# A minibinder against a lipocalin-like protein from Bacteroidales

A tyrosine in a loop stands out at this site on the target, a lipocalin-like domain-containing protein from Bacteroidales. Its ring offers a broad face for packing and a hydroxyl for hydrogen bonding, and two helices of a 73-residue minibinder meet it. Everything said here about structure and binding is calculated, with nothing measured at the bench.

Target sequence: MNFKGSHVLLLFFLSNLLFLSCSDDKDILKLDAESLKQTSWSGQHIESYNGGENVLYSEVGIIFYTTETGRYDLKYETDVDPSITEFEYFVDGKLLFIKNNISLGGYWLLIEKSKDKMVLEQSSGGEYSYKATLILERRH

Starting binder: NRLGLILVAKIYKYLFYAETMAGGDEEEKAELEKEIRELLEKAQKTIAAGESLEDIKEQVKALGKKVEEVFSQ

Backbone model:
Amino acid sequence: MNFKGSHVLLLFFLSNLLFLSCSDDKDILKLDAESLKQTSWSGQHIESYNGGENVLYSEVGIIFYTTETGRYDLKYETDVDPSITEFEYFVDGKLLFIKNNISLGGYWLLIEKSKDKMVLEQSSGGEYSYKATLILERRH
Amino acid sequence: NRLGLILVAKIYKYLFYAETMAGGDEEEKAELEKEIRELLEKAQKTIAAGESLEDIKEQVKALGKKVEEVFSQ
């Protein structure tokens, strides 16, 4: 019966999930919206494009107001004042999704996390080779 | 030319959106992606020629609004 085959596949899948859930690497790299809310961060926004031939730096600040909302400021070298954007977001494991507002919008993958530091990346695997990195330190 | 680098980076971010955002009208997204690629080429030619970037700047701004409407809604 397909139902009996489905039970075997489900048990195999669950067994693998439990094994992966015991991995220390998974437990180290996680985002939690309750931990993010009411925190403030500053650092660098680094963009690499045109096959890595061009690298552009900008200053970034991010405030997570609630578990679903925040504000970021972004300043390139030629800017007199930073641009300021209010945003909505959610987190899921290593993923931070900033609702589509052009500068920092999209999916960000957590690469590194400690008490006062986060590094997040986004990239496309397509022909355009765009990559961006957020290197953030906690403000106190 | 720092302005040129910033404008081109914005256009590449628009392409990132086109490559990674799901949902929406596929024909509308494909047409917008074509528009983004055309602006990238124009921007690169303008930079290489040492010409004024004011028209490119305005086109990047206008295109950004379209990208927000098409991909983020």

That tyrosine is the target's Y128. The binder's first helix makes most of the initial contacts, running from the target's E77 and T78, past strand residue Y49, to Q122, S124 and the loop from N100 to G105. Each variant is compared with the parent sequence, the best design up to that point.

## 1. L3N, L15M and F16N

With L3N, L15M and F16N, predicted binding gets worse. In the parent's first helix, L3 grazes the target's T78, L15 rests on Y128, and F16 covers Q122, S123, S124 and Y130. The variant cannot be placed reliably on the target. Losing the broad F16 ring is a plausible cause, though the changes are not tested separately.

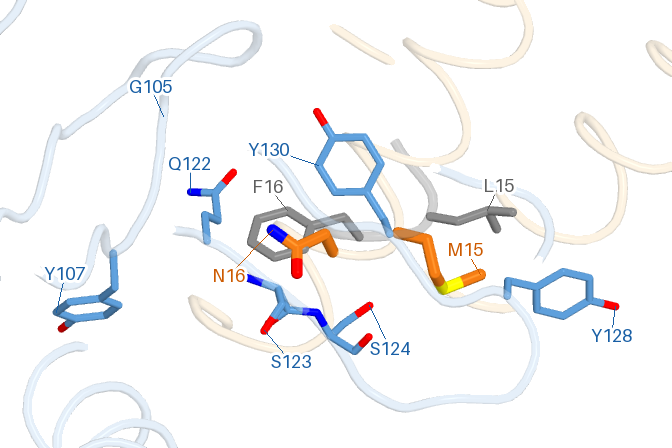
F16N and L15M near the target's Q122, S124, Y128 and Y130, with old side chains gray, new ones orange and target residues blue. In every panel, a dashed line is a polar contact in that particular model; the text counts only contacts that most of the models share.

## 2. S72F

Between S72F and the parent sequence, the predicted advantage goes to the variant. The serine, near the binder's C-terminus, has no lasting contact, whereas phenylalanine lies against the target's F97, K99, N100 and N101. The ring probably helps by covering surface that serine cannot reach. The binder's L5 also gains contact with the target's N54, and Y17 a hydrogen bond to the target's I102 backbone. S72F is carried forward.

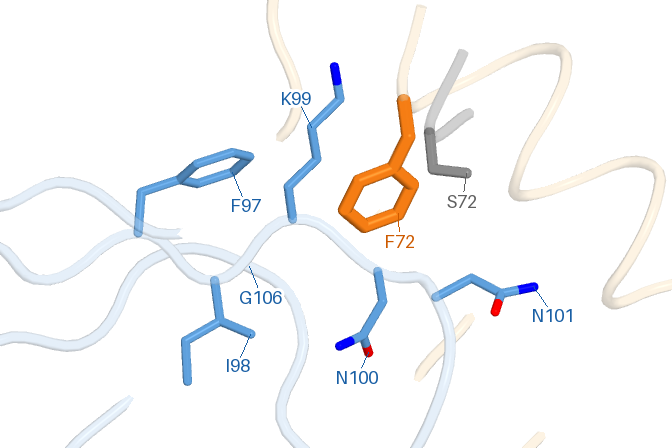
S72F beside the target's F97, K99, N100 and N101.

## 3. A9Q, F16R and R37Q

Calculation places A9Q, F16R and R37Q, taken together, far below the parent sequence. Beforehand, A9 sits against the target's Y49, F16 covers the patch around Q122, and R37 in the second helix both touches and hydrogen-bonds to Y128. No dependable complex emerges afterward. Bulk at 9, charge at 16 and a shorter reach at 37 could each contribute.

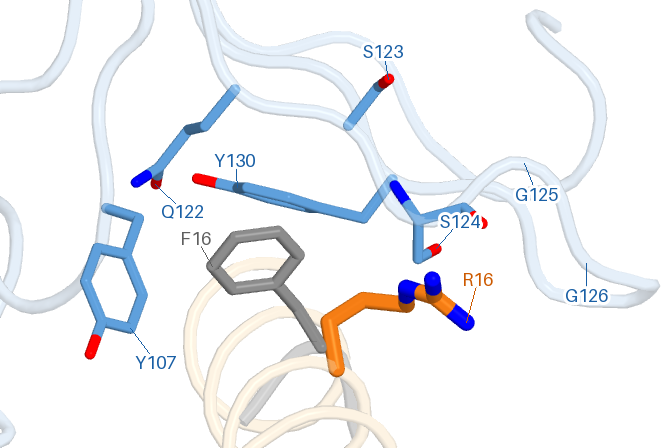
F16R, overlaid on the earlier pose, near the target's Q122, S123, S124 and Y130.

## 4. L5H, V8M and L15W

The first helix receives L5H, V8M and L15W, and the predicted outcome is little change in binding. H5 keeps the backbone hydrogen bond to the target's Y49 and adds another bond to it, but gives up N54. M8 still meets Y49, and W15 still meets Y128. Elsewhere, the binder gains packing against the target's I102 and loses hydrogen bonds to N50 and N101. These gains and losses may cancel, and the parent stays.

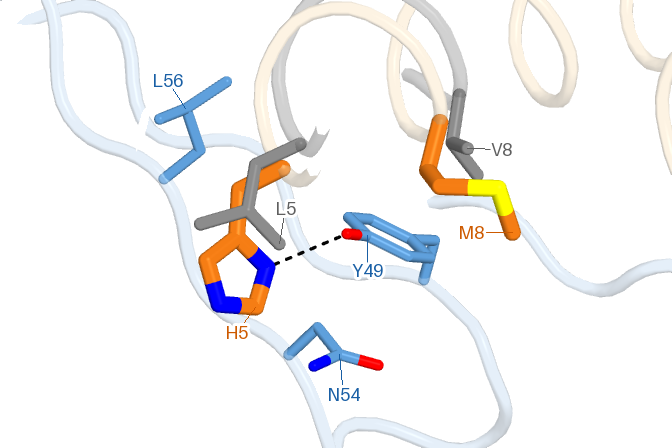
L5H and V8M beside the target's Y49, N54 and L56.

## 5. A22P, R37K and V67I

In a word, the prediction for A22P, R37K and V67I is "better". P22, in a binder loop, brushes the target's Y107 where alanine had no regular partner. K37 stays against Y128 without arginine's hydrogen bond. In the third helix, I67 settles against the target's N101, which valine only grazed. Closer packing or a stiffer loop may explain the gain, but no single change can claim it. All three enter the parent sequence.

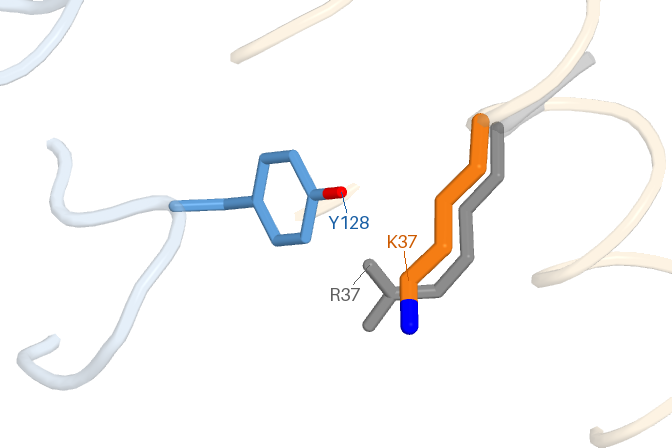
R37K beside the target's Y128.

## 6. E68N

E68N leaves the predicted hold on the target about as it was. Glutamate in the third helix lies against the target's N101; asparagine does too, and adds hydrogen bonds to that residue, including its backbone. Such bonds may merely replace bonds to water, bringing little net benefit. E68 is retained.

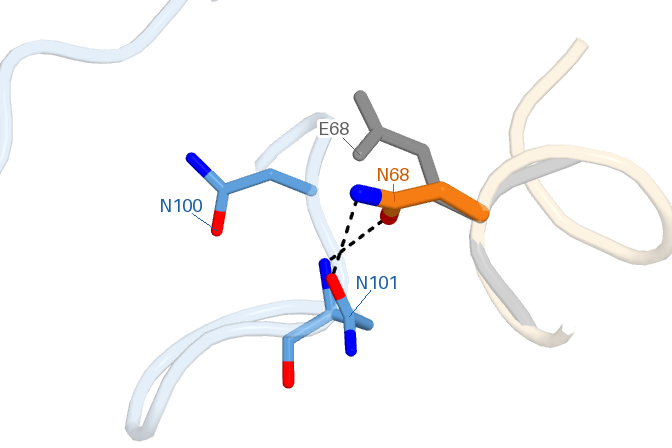
E68N near the target's N100 and N101, with the old binder overlaid on the new pose.

## 7. L15V, M21A and F72Q

When it comes to L15V, M21A and F72Q, predicted binding gets much worse. V15 hardly reaches the target's Y128, loop residue A21 keeps F97 but loses Y107, and Q72 gives up the ring's whole patch from F97 to N101. The binder's Y12 also leaves the target's N50. Each change removes nonpolar surface, and the loss at 72 fits the earlier gain from S72F, although its share is unknown.

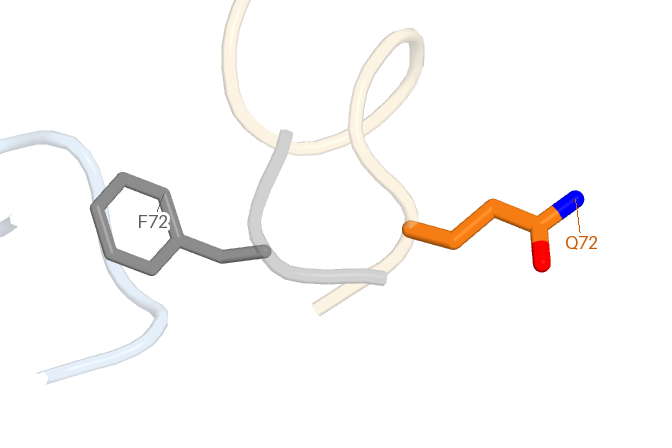
F72Q, with the old binder overlaid on the new pose and no target residue close enough to draw.

## 8. A9F

Set A9F against the parent sequence, and the computed advantage lies with the parent. Alanine touches only the target's Y49, while phenylalanine spreads over E47, S48, Y49, N54, V55 and L56. However, the binder loses the L5 backbone hydrogen bond to Y49, the Y12 bond to N50 and the I6 contact with L56. The ring seems to win its contacts by disturbing the seating of the first helix.

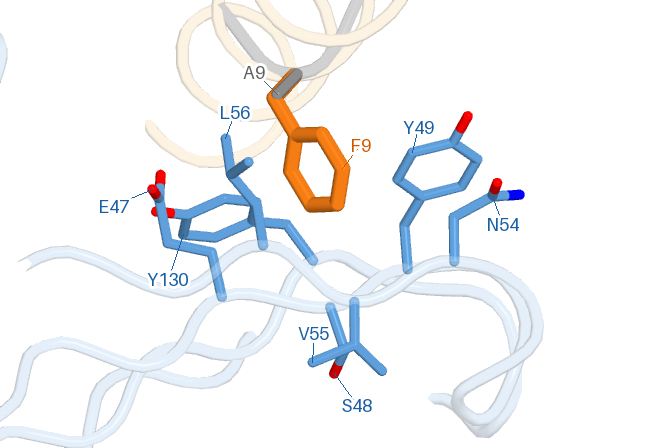
A9F among the target's E47, Y49, N54 and L56, with the old binder overlaid on the new pose.

## 9. E68D

E68D is computed to stand roughly level with the parent sequence. The shorter aspartate keeps both the negative charge and the contact with the target's N101. Together with E68N, this suggests that neither glutamate's length nor its charge is essential here. The parent is unchanged.

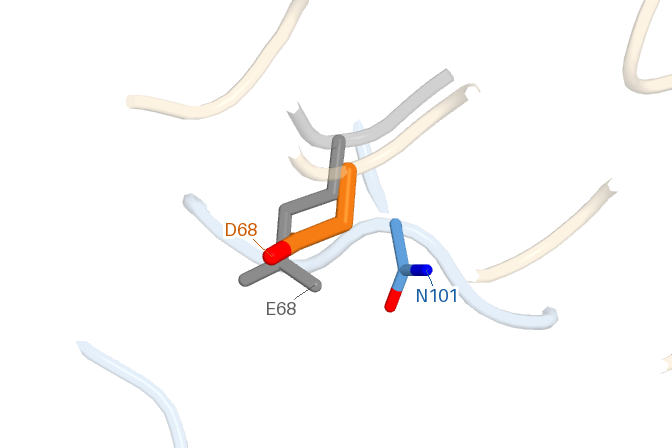
E68D beside the target's N101.

## 10. A9L

The change is A9L, and the predicted result is a steep decline. Leucine reaches beyond the target's Y49 to E47 and L56, and the binder's K13 gains a hydrogen bond to the target's Y130. Yet the bonds from L5 to Y49 and Y12 to N50 disappear again, along with the binder's Y17 contact with N101. Crowding is the likely cause, though size alone cannot explain why leucine fares worse than phenylalanine.

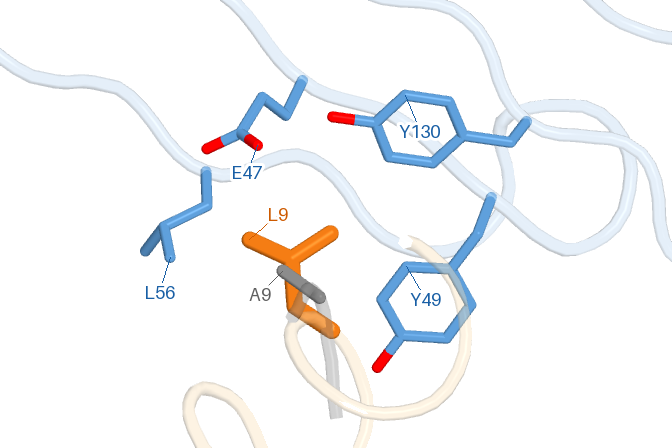
A9L among the target's E47, Y49, L56 and Y130.

## 11. L3P

One word for the predicted effect of L3P is "neutral". Neither residue makes a persistent target contact, and proline is often tolerated in the first turn of a helix. The binder's L5 slips from the target's N54, and Y17 and F72 from N101, at no evident cost. L3 stays.

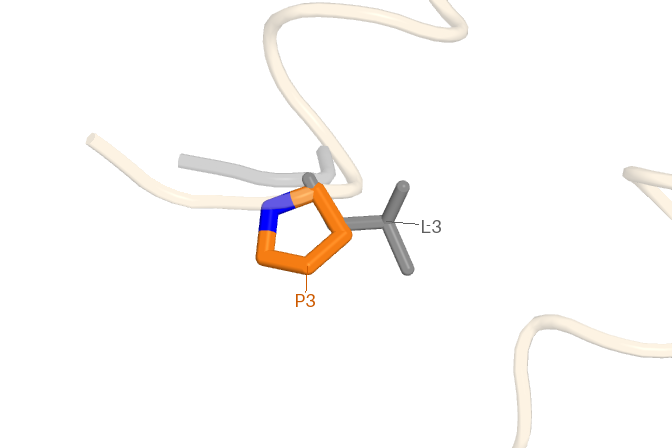
L3P, with no target residue near enough to be shown.

## 12. L40R

L40R loosens the modelled hold on the target. Both side chains reach the target's Y128 from the second helix, and the binder's E19 and K37 gain interactions with that tyrosine. Farther away, contacts with the target's N54 and N101 and a hydrogen bond to N50 are lost. Compact, nonpolar leucine may suit the ring better than a flexible, charged chain, but the contacts do not settle the cause.

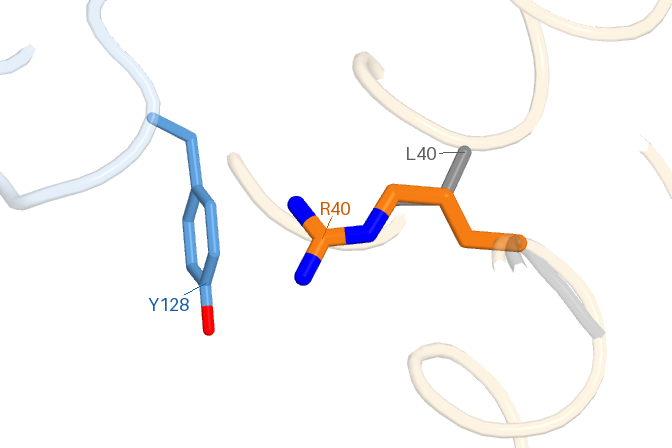
L40R beside the target's Y128, with the old binder overlaid on the new pose.

## 13. A9S, Q44V and E68K

With A9S, Q44V and E68K, binding is expected to get worse. S9 still meets the target's Y49 and K68 still meets N101, while V44 in the second helix loses glutamine's faint contact with N50. The binder's L5 also leaves N54. A hydroxyl in a snug spot at 9, or the reversed charge at 68, could be responsible; these small contact differences cannot decide it.

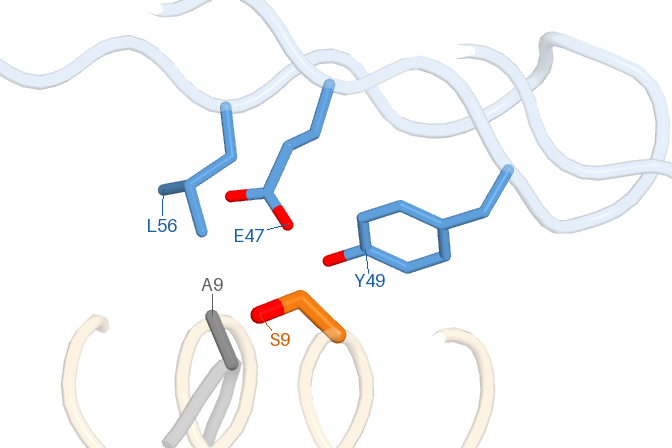
A9S near the target's E47, Y49 and L56.

## 14. K37Y

K37Y versus the parent sequence gives the parent the predicted advantage. Lysine lies along the target's Y128, whereas the new tyrosine finds no stable contact. Aromatic rings pair only when geometry allows, and the flexible chain of lysine, like the original arginine, appears better able to reach this one.

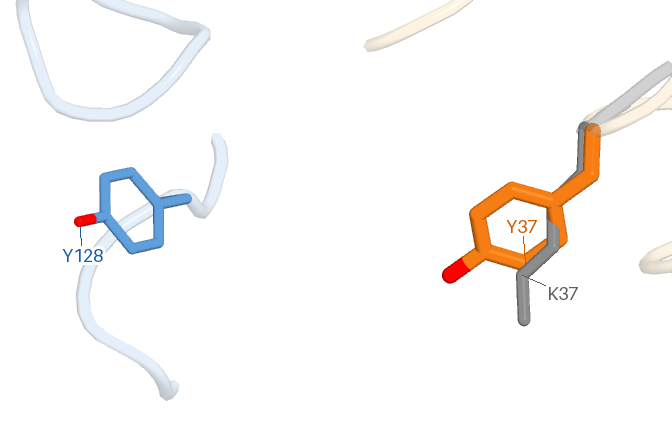
K37Y near the target's Y128.

## 15. G64A

The calculation puts G64A above the parent sequence. Both residues hydrogen-bond through their backbone to the target's N101, so no new contact explains the gain. Alanine favors helical structure much more than glycine does, and it may steady the third helix where it meets the target's loop. G64A joins the parent sequence.

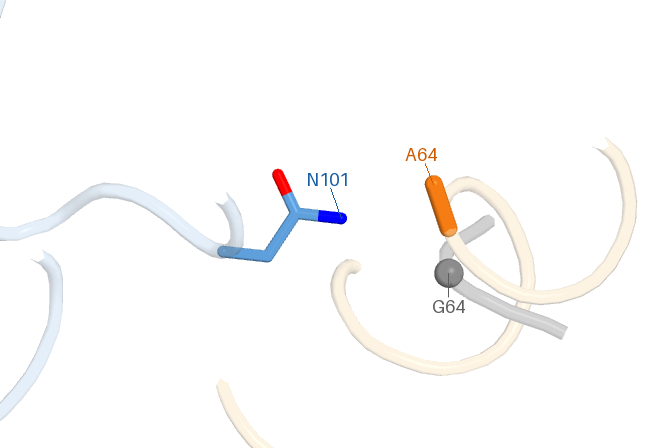
G64A beside the target's N101.

## 16. K13R

K13R is introduced in the first helix, with essentially no change in predicted binding. Lysine hydrogen-bonds to the target's Q122 and to the backbone of S103 and G105. Arginine bonds instead to the backbone of N101 and I102, touches I102 and S103, and keeps the Y130 contact, while the binder's F16 loses S124. The loop's backbone oxygens apparently accommodate either positively charged donor. K13 is retained.

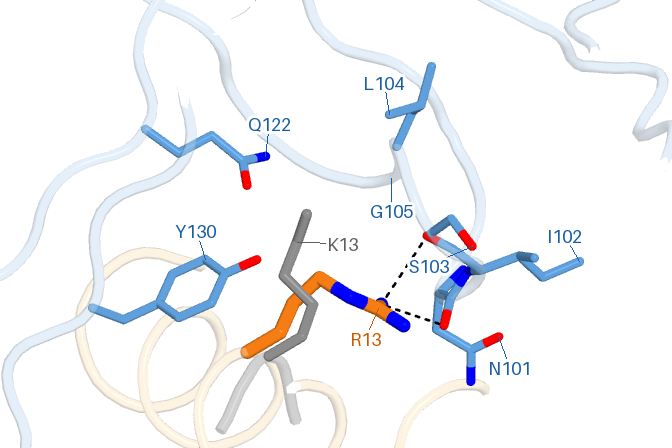
K13R beside the target's N101 to G105 loop, Q122 and Y130.

## 17. A9I

Summed up briefly, the prediction for A9I is "much worse". Like leucine, isoleucine adds the target's E47 and L56 to the Y49 contact. The binder's L5 gains L56 but loses its backbone bond to Y49, while I6 leaves Y76 and Y12 no longer rests against N50. Phenylalanine, leucine and isoleucine all break that backbone bond, which suggests the helix needs to sit closer than they allow.

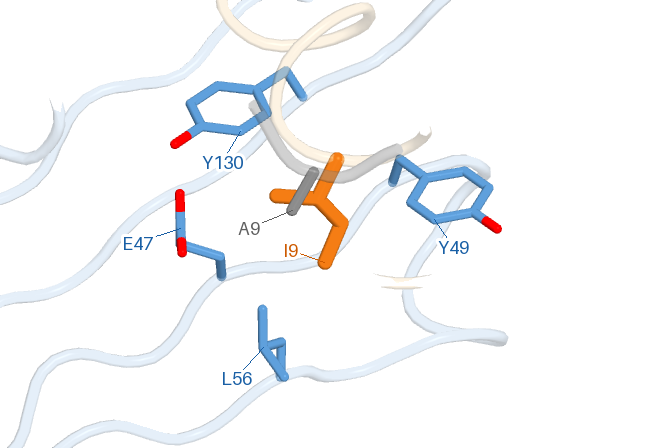
A9I among the target's E47, Y49, L56 and Y130.

## 18. I6V

I6V leaves the computed grip on the target much as before. Valine is one carbon smaller but still meets the target's L56 and Y76. Either branched, nonpolar side chain seems adequate for this patch, and the parent keeps I6.

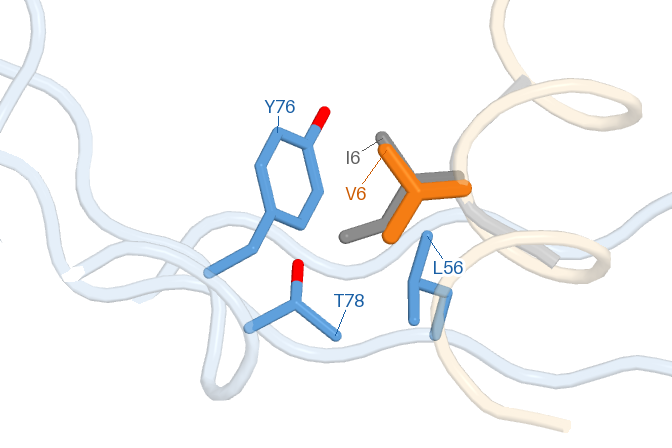
I6V near the target's L56, Y76 and T78.

## 19. K13I, K37R and L40F

As for K13I, K37R and L40F, predicted binding gets far worse. In the parent, K13 bonds to the target's S103, G105 and Q122, while K37 and L40 meet Y128. The variant yields no trustworthy bound structure. Isoleucine cannot supply lysine's hydrogen bonds, making K13I a likely contributor, particularly as earlier designs accommodate R37. Crowding by F40 remains possible.

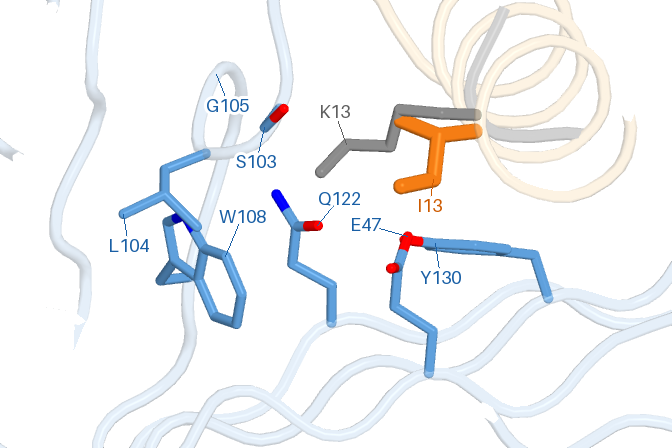
K13I, overlaid on the earlier pose, near the target's S103, G105, Q122 and Y130.

## What the target asks of a binder

The best design is variant 15, carrying A22P, R37K, G64A, V67I and S72F. It is predicted to bind far better than the starting binder, and its interface is modelled with confidence.

Final binder: NRLGLILVAKIYKYLFYAETMPGGDEEEKAELEKEIKELLEKAQKTIAAGESLEDIKEQVKALAKKIEEVFFQ

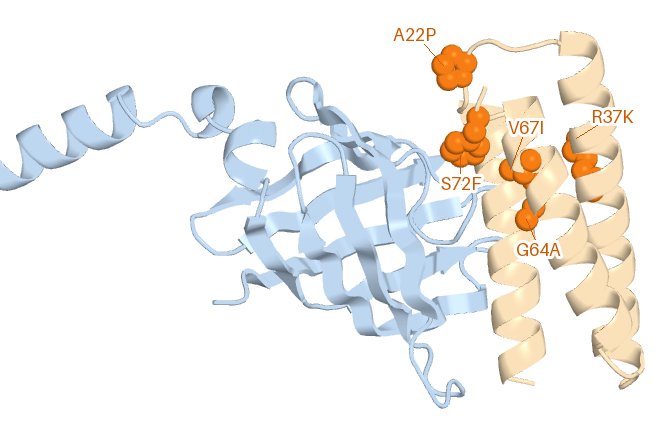
The final complex, with the target pale blue, the binder pale orange and side chains that differ from the start as orange spheres.

The predictions favor a first helix seated close to the target's Y49, with alanine at binder position 9 and the L5 backbone hydrogen bond intact. Position 6 takes isoleucine or valine against the target's L56 and Y76. Position 13 suits lysine or arginine, bonding to the target's loop backbone. F16 appears worth keeping over the target's Q122 to S124 and Y130, although it is only ever replaced alongside other changes. The binder's R2 salt bridge to E77 and the hydrogen bonds of Y12, Y17 and E19 also belong to the final interface, but go untested.

Around the target's Y128, the models favor a long, flexible basic residue at binder position 37 and leucine at 40, with nonpolar support from 15. Along the target's F97 to N101, they favor phenylalanine at 72 and alanine at 64. P22 and I67 have support only as part of a group, and position 68 accepts glutamate, aspartate or asparagine.

The predictions argue against bulky nonpolar residues at 9, tyrosine at 37 and arginine at 40, and more tentatively against removing the donor at 13 or the rings at 16 and 72. Added contacts appear to help most where they leave the seating of the first helix undisturbed.